# Refining a minibinder against a Bacteroides nucleotidyl transferase domain

The binder covers an exposed strand of its target, a neighbouring helix, and the hydrophobic patch between them, which is rimmed by charged loops. The target is a polymerase nucleotidyl transferase domain-containing protein from Bacteroides, and the binder is a 94-residue miniprotein. All structures and changes in binding described here are computed, not measured.

Target sequence: MQKVLLNEVVDYLHKAYPDASIGVGGSVASGTYTADSDVDILFQREGFQKDFLMSFFCKGIKVSIFGISKNGLLQRERNILLNYRNMPISFISSVAVIYDDKELIVDLKSFVRDMVERRKILRYILIDELKVNIRNQLQLAPTSYLETKKRVYAIIDKMISLFYLKFHAGRIVQKQEGRNPYTVIKNDDYMLYEKLKESLPYCSETYYQVKCIFENYIQYMY

Starting binder: MDFKKEIEDLKAKFNIKFEKDGFDDDDISDLFVPLGEFIDYIEDEYGDDDYDEVIKEAKEEFKEELGLDDEQIDDYFDFLIVFLPMYKFLLKQI

At the start, binder residues Phe14, Lys17 and Glu19 form backbone hydrogen bonds with target Phe57, Ser55 and Leu53, pairing strand with strand. The binder's fourth helix lies across the hydrophobic patch, and acidic binder residues meet target Arg45 and Lys50. Each round swaps one or two binder residues in the running best.

## Round 1: Pro34Val

Pro34, in the binder's second helix, has no lasting contact with the target. In silico, the Pro34Val variant's affinity improves over the starting design, making it the running best.

Valine makes no steady contact either, and binder Glu71 loses its salt bridge to target Lys50. The benefit may be internal, since valine supplies the helical backbone hydrogen bond that proline cannot donate.

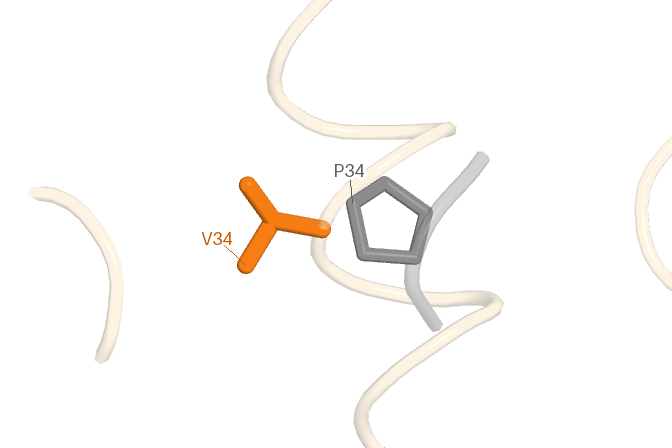
Pro34Val, with no target residue near enough to draw; close-ups show old side chains in gray, new ones in orange and target residues in blue. Only one of the repeated predictions is pictured each time, with dashes for its possible hydrogen bonds; the discussion ignores those that don't recur across predictions.

## Round 2: Lys17Arg

Lys17, on the binder's strand, hydrogen-bonds backbone to backbone with target Ser55. Predicted binding with Lys17Arg worsens sharply, and the swap is dropped.

The variant has no reliably modelled placement on the target. Arginine keeps the positive charge, and the original contact does not explain so large a loss.

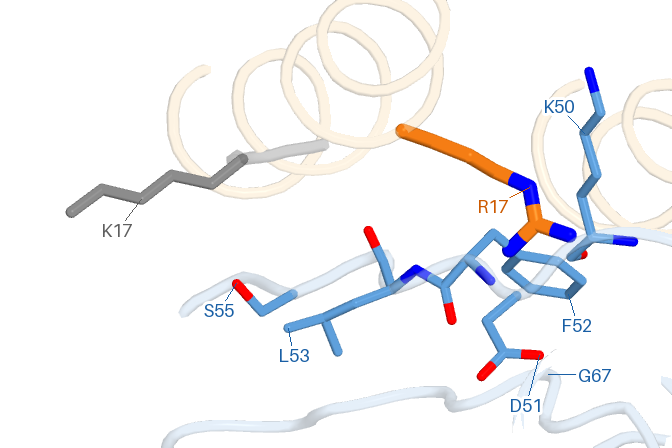
Lys17Arg, overlaid on the earlier pose, with target residues including Leu53 and Ser55.

## Round 3: Leu80Ala

Leu80, in the fourth helix, only grazes target Tyr17. For the Leu80Ala variant, the computed strength of binding persists, and leucine stays.

Alanine grazes the same tyrosine, suggesting that leucine's extra carbons add little to the interface.

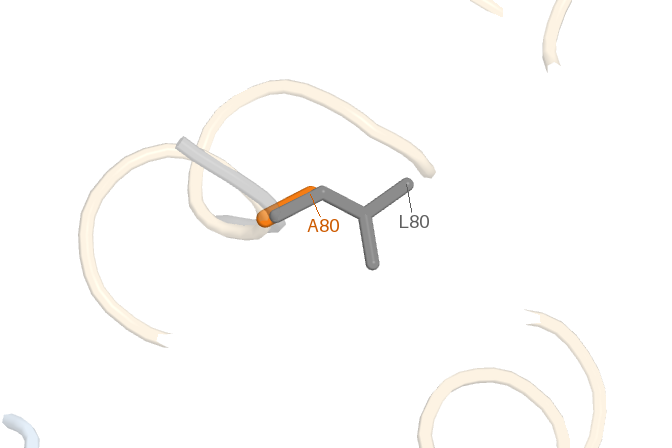
Leu80Ala, with no target residue close enough to show.

## Round 4: Lys17Ser

Consider Lys17Ser, at the strand position paired with target Ser55. Relative to the running best, predicted affinity is neither raised nor lowered, so lysine remains.

Serine preserves the backbone bond, and binder Ile81 gains contact with target Arg45. The pairing apparently needs neither lysine's length nor its charge.

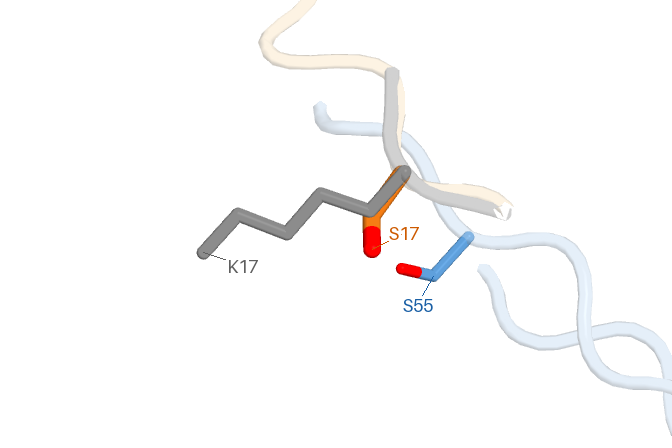
Lys17Ser beside target Ser55.

## Round 5: Phe14Trp

Phe14, in the binder's first helix, makes a backbone hydrogen bond with target Phe57. The complex bearing Phe14Trp is predicted to be far looser than with the running best, and the swap is discarded.

No dependable pose emerges. The larger indole ring may disturb the packing that positions this stretch of backbone.

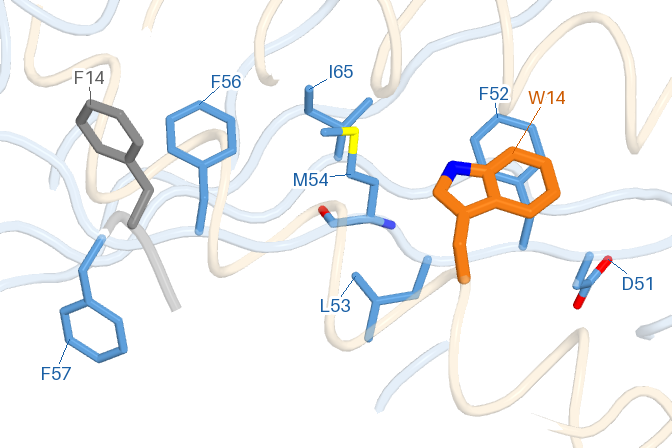
Phe14Trp, superimposed on the earlier pose, with target residues including Met54, Phe56 and Phe57.

## Round 6: Ile16Tyr/Asp21Gln

These swaps lie in loops flanking the binder's strand. Ile16 brushes target Met54, Ser55 and Phe56. Asp21 pairs its backbone with target Asp51, close to that residue's like charge, and forms a salt bridge with target Arg76. In silico, the Ile16Tyr/Asp21Gln variant's affinity declines steeply, and neither swap is kept.

Its position on the target is uncertain. Tyrosine could crowd the strand pairing, and glutamine removes a charge, but their effects cannot be separated.

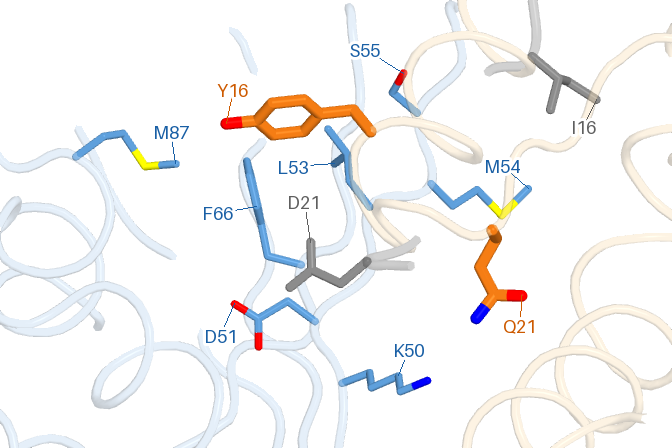
Ile16Tyr/Asp21Gln, laid over the earlier pose, with target residues including Asp51, Met54 and Ser55.

## Round 7: Asn15Met

Asn15, in the loop before the binder's strand, rests against target Phe57. Modelled binding with Asn15Met worsens greatly, so asparagine stays.

The variant finds no convincing pose, although methionine would seem a reasonable partner for an aromatic ring. Perhaps the loop depends on asparagine's ability to adopt unusual backbone angles.

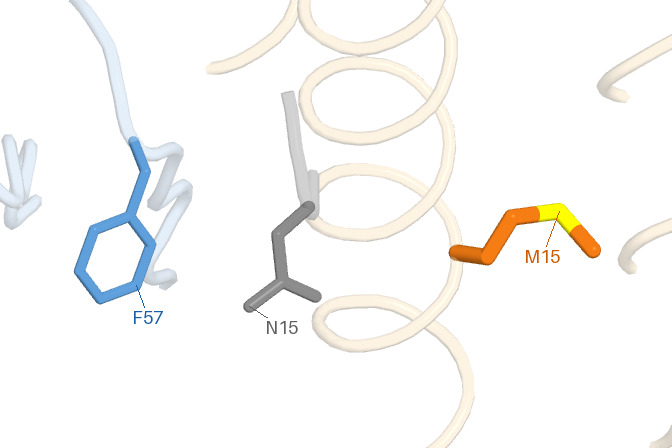
Asn15Met, overlaid on the earlier pose, near target Phe57.

## Round 8: Tyr51Asn

Tyr51, in the binder's third helix, leans on target Ala16 and Tyr17. For the Tyr51Asn variant, the predicted strength of binding is little changed, and the swap is not adopted.

Asparagine gives up those contacts, while binder Lys88 packs against target Tyr12. The binder's tyrosine seems dispensable despite touching the target.

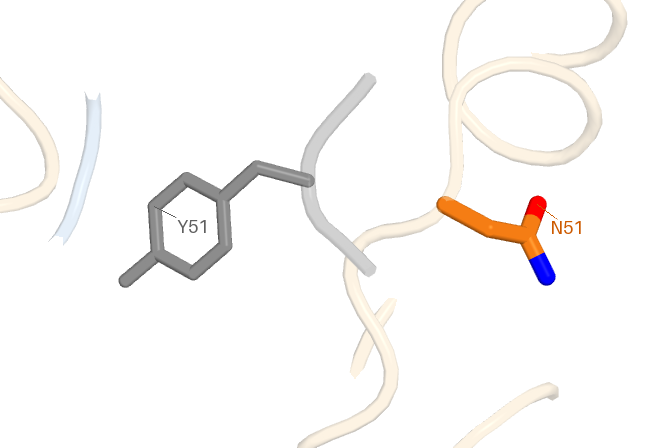
Tyr51Asn, with the old binder laid onto the new pose and no target residue near enough to draw.

## Round 9: Lys17Glu/Asp52Pro

Consider Lys17Glu/Asp52Pro. Lys17 pairs with target Ser55, while Asp52, in the third helix, forms a salt bridge with target Arg45 and sits near the like charge of target Asp19. Computed affinity is neither raised nor lowered, and the running best stands.

Glutamate retains the backbone bond, proline just brushes target Ala16, and binder Ile81 meets Arg45. Losing an attraction and a repulsion together may roughly balance out.

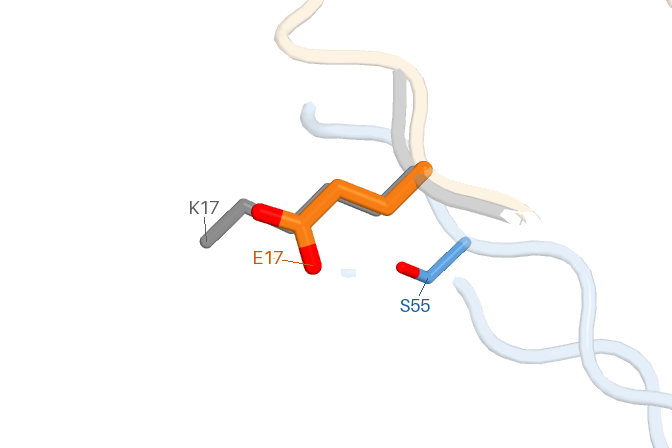
Lys17Glu beside target Ser55.

## Round 10: Glu19Leu/Asp21Pro

Binder Glu19 packs against target Leu53 and bonds to its backbone, while binder Asp21 engages target Asp51 and Arg76. The complex bearing Glu19Leu/Asp21Pro is expected to be much looser than with the running best, and both swaps are dropped.

No trustworthy pose is found. Proline lacks a backbone NH and could disrupt the pairing with Asp51, though leucine may also contribute.

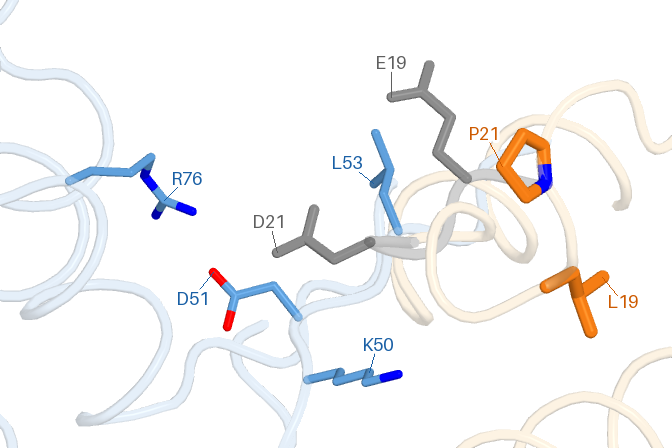
Glu19Leu/Asp21Pro, superimposed on the earlier pose, with target Lys50, Asp51, Leu53 and Arg76.

## Round 11: Asp21Glu/Met86Ile

Binder Asp21 again starts with its links to target Asp51 and Arg76. Met86, in the fourth helix, nestles among target Val9, Leu13, Met54, Phe56 and Ile65. In silico, the Asp21Glu/Met86Ile variant's affinity improves over the running best, and both swaps are carried forward.

Glutamate keeps the backbone pairing and adds a hydrogen bond to Asp51's backbone, but loses the Arg76 bridge. Isoleucine retains methionine's partners except Val9. Binder Phe79, Val82 and Lys88 gain contact with target Met54, Phe48 and Tyr12, respectively. The shorter, branched side chain may let the helix settle closer, but neither swap can be credited alone.

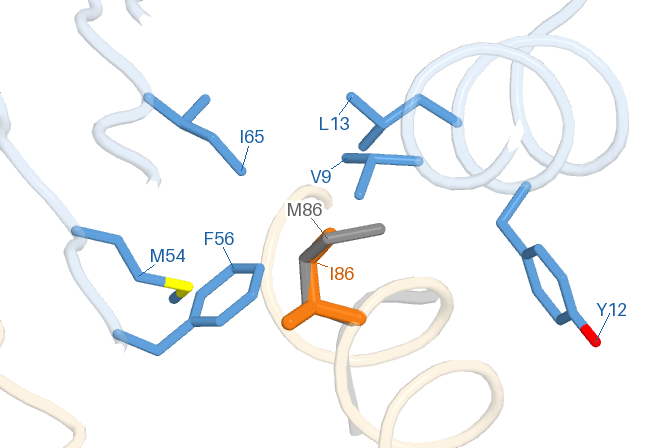
Met86Ile among target Val9, Tyr12, Leu13, Met54, Phe56 and Ile65.

## Round 12: Glu53Ala/Asp78Gln

Glu53, in the third helix, makes no persistent target contact, while Asp78, in the fourth, lies against target Phe48. Predicted binding with Glu53Ala/Asp78Gln holds, and the pair is set aside.

Alanine stays clear of the target. Glutamine keeps Phe48 and hydrogen-bonds to target Lys50's backbone, and binder Gln93 touches target Cys58. Possibly offsetting these gains, binder Lys20 and Val82 lose contact with target Phe52 and Ile65, respectively.

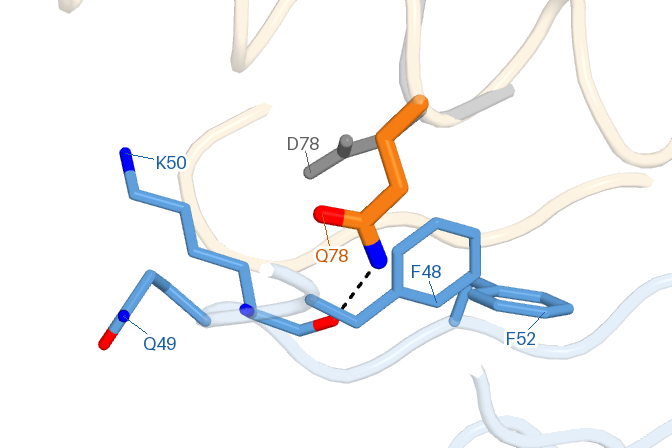
Asp78Gln with target Phe48, Gln49, Lys50 and Phe52.

## Round 13: Phe32Lys

Phe32, in the second helix, has no regular contact with the target. For the Phe32Lys variant, the computed strength of binding shrinks, so phenylalanine stays.

Lysine makes no steady contact either. Replacing an aromatic ring with a charge may weaken the binder's own packing.

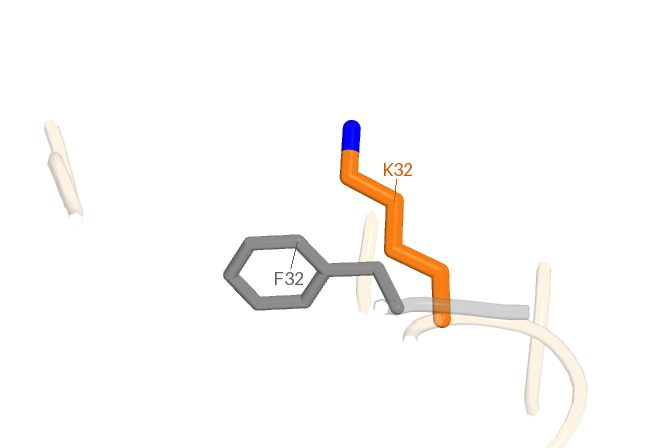
Phe32Lys, with no target residue within drawing range.

## Round 14: Asp78Gln

Consider Asp78Gln alone, at the position touching target Phe48. Predicted affinity is neither raised nor lowered, and aspartate is retained.

The bond to target Lys50's backbone reappears, as do the losses at binder Lys20 and Val82. Glutamine thus seems to trade contacts evenly, which suggests that Glu53Ala had little effect.

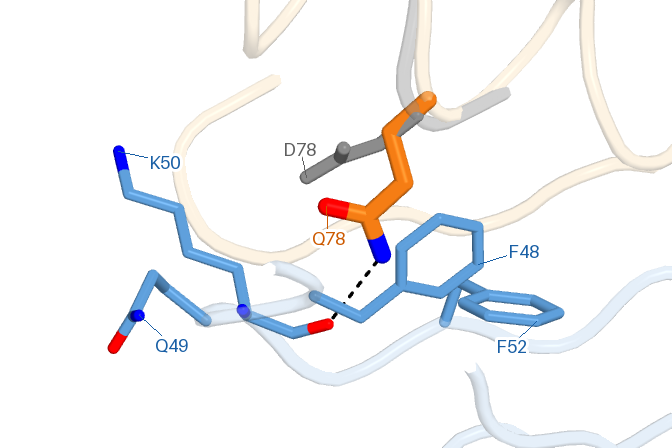
Asp78Gln on its own, beside target Phe48, Gln49, Lys50 and Phe52.

## Round 15: Leu80Phe

Binder Leu80 makes only glancing contact with target Tyr17. The complex bearing Leu80Phe is predicted to be tighter, and this variant becomes the running best.

Phenylalanine has no steady target contact. Binder Lys20 now packs against target Lys50, while binder Glu21 loses its added bond to target Asp51. The ring may improve packing within the binder, although alanine's neutral result suggests that bulk here is optional.

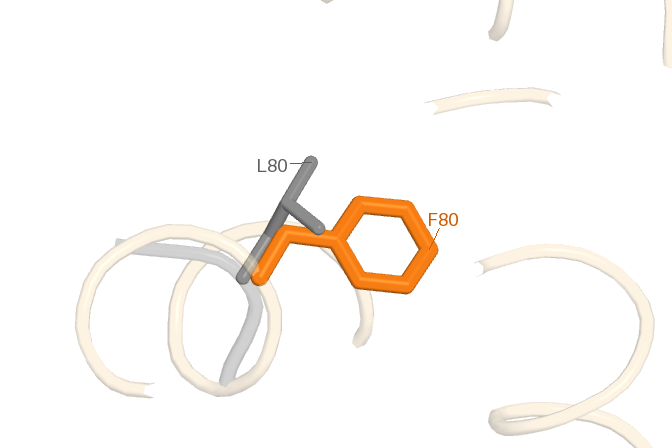
Leu80Phe, with no target residue close enough to appear.

## Round 16: Lys20Arg

Lys20, on the binder's strand, lies against target Lys50. In silico, the Lys20Arg variant's affinity is on par with the running best, which is unchanged.

Arginine makes the same contact, so either long side chain appears adequate.

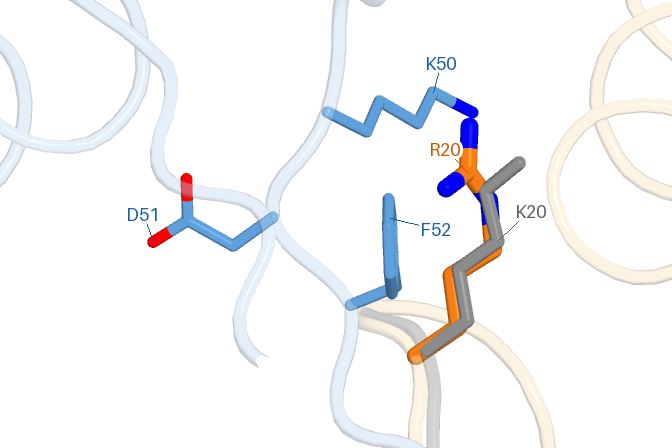
Lys20Arg with target Lys50, Asp51 and Phe52.

## Round 17: Glu61Lys

Glu61, in the third helix, has no sustained target contact. Modelled binding with Glu61Lys holds, and glutamate stays.

Lysine also remains off the interface, where reversing this charge seems to matter little.

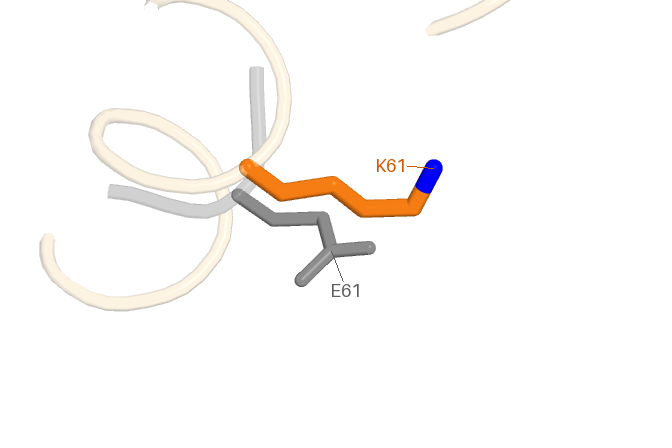
Glu61Lys, with no target residue near enough to show.

## Round 18: Phe14Tyr

Binder Phe14 pairs through its backbone with target Phe57. For the Phe14Tyr variant, the predicted strength of binding shrinks, and the swap is rejected.

The backbone bond survives, so it does not explain the decline. Together with the tryptophan result, this suggests little tolerance for a larger or more polar ring.

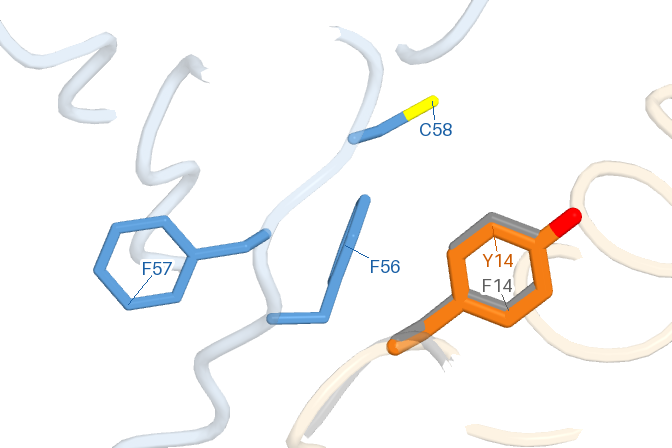
Phe14Tyr beside target Phe56, Phe57 and Cys58.

## The resulting design

The overall best carries Asp21Glu/Pro34Val/Leu80Phe/Met86Ile. It is predicted to bind far better than the starting design, with a confidently modelled interface.

Final binder: MDFKKEIEDLKAKFNIKFEKEGFDDDDISDLFVVLGEFIDYIEDEYGDDDYDEVIKEAKEEFKEELGLDDEQIDDYFDFFIVFLPIYKFLLKQI

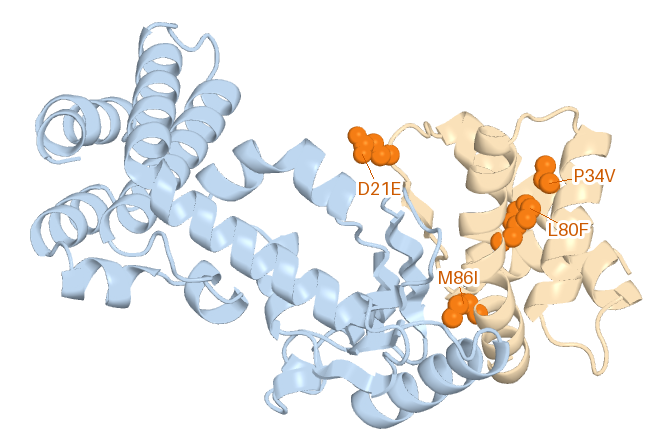
The whole final complex, with the target pale blue, the binder pale orange and the changed side chains as orange spheres.

## What this target wants from a binder

The predictions favor backbone pairing with target Leu53, Ser55 and Phe57, supported by phenylalanine at binder position 14 and asparagine at 15. Binder position 17 accepts lysine or serine, and glutamate alongside Asp52Pro.

They also favor a hydrophobic helix face. Binder Val82 and Ile86 cover target Met54, Ile65 and their neighbours, Ile81 and Pro85 meet target Tyr17, and Phe89 spans target Leu5, Val9, Tyr12 and Phe56. Binder Glu71 and Asp75 complement target Lys50. Of these positions, only 86 is varied, together with Asp21Glu, so their roles rest mainly on modelled contacts. Away from direct contact, valine at binder position 34 and phenylalanine at 32 and 80 are preferred.

The predictions argue against Phe14Trp, Phe14Tyr, Asn15Met, Lys17Arg and Phe32Lys, and against the pairs Ile16Tyr/Asp21Gln and Glu19Leu/Asp21Pro. Every steep loss involves binder positions 14 to 21, so this strand and its flanks call for the most caution.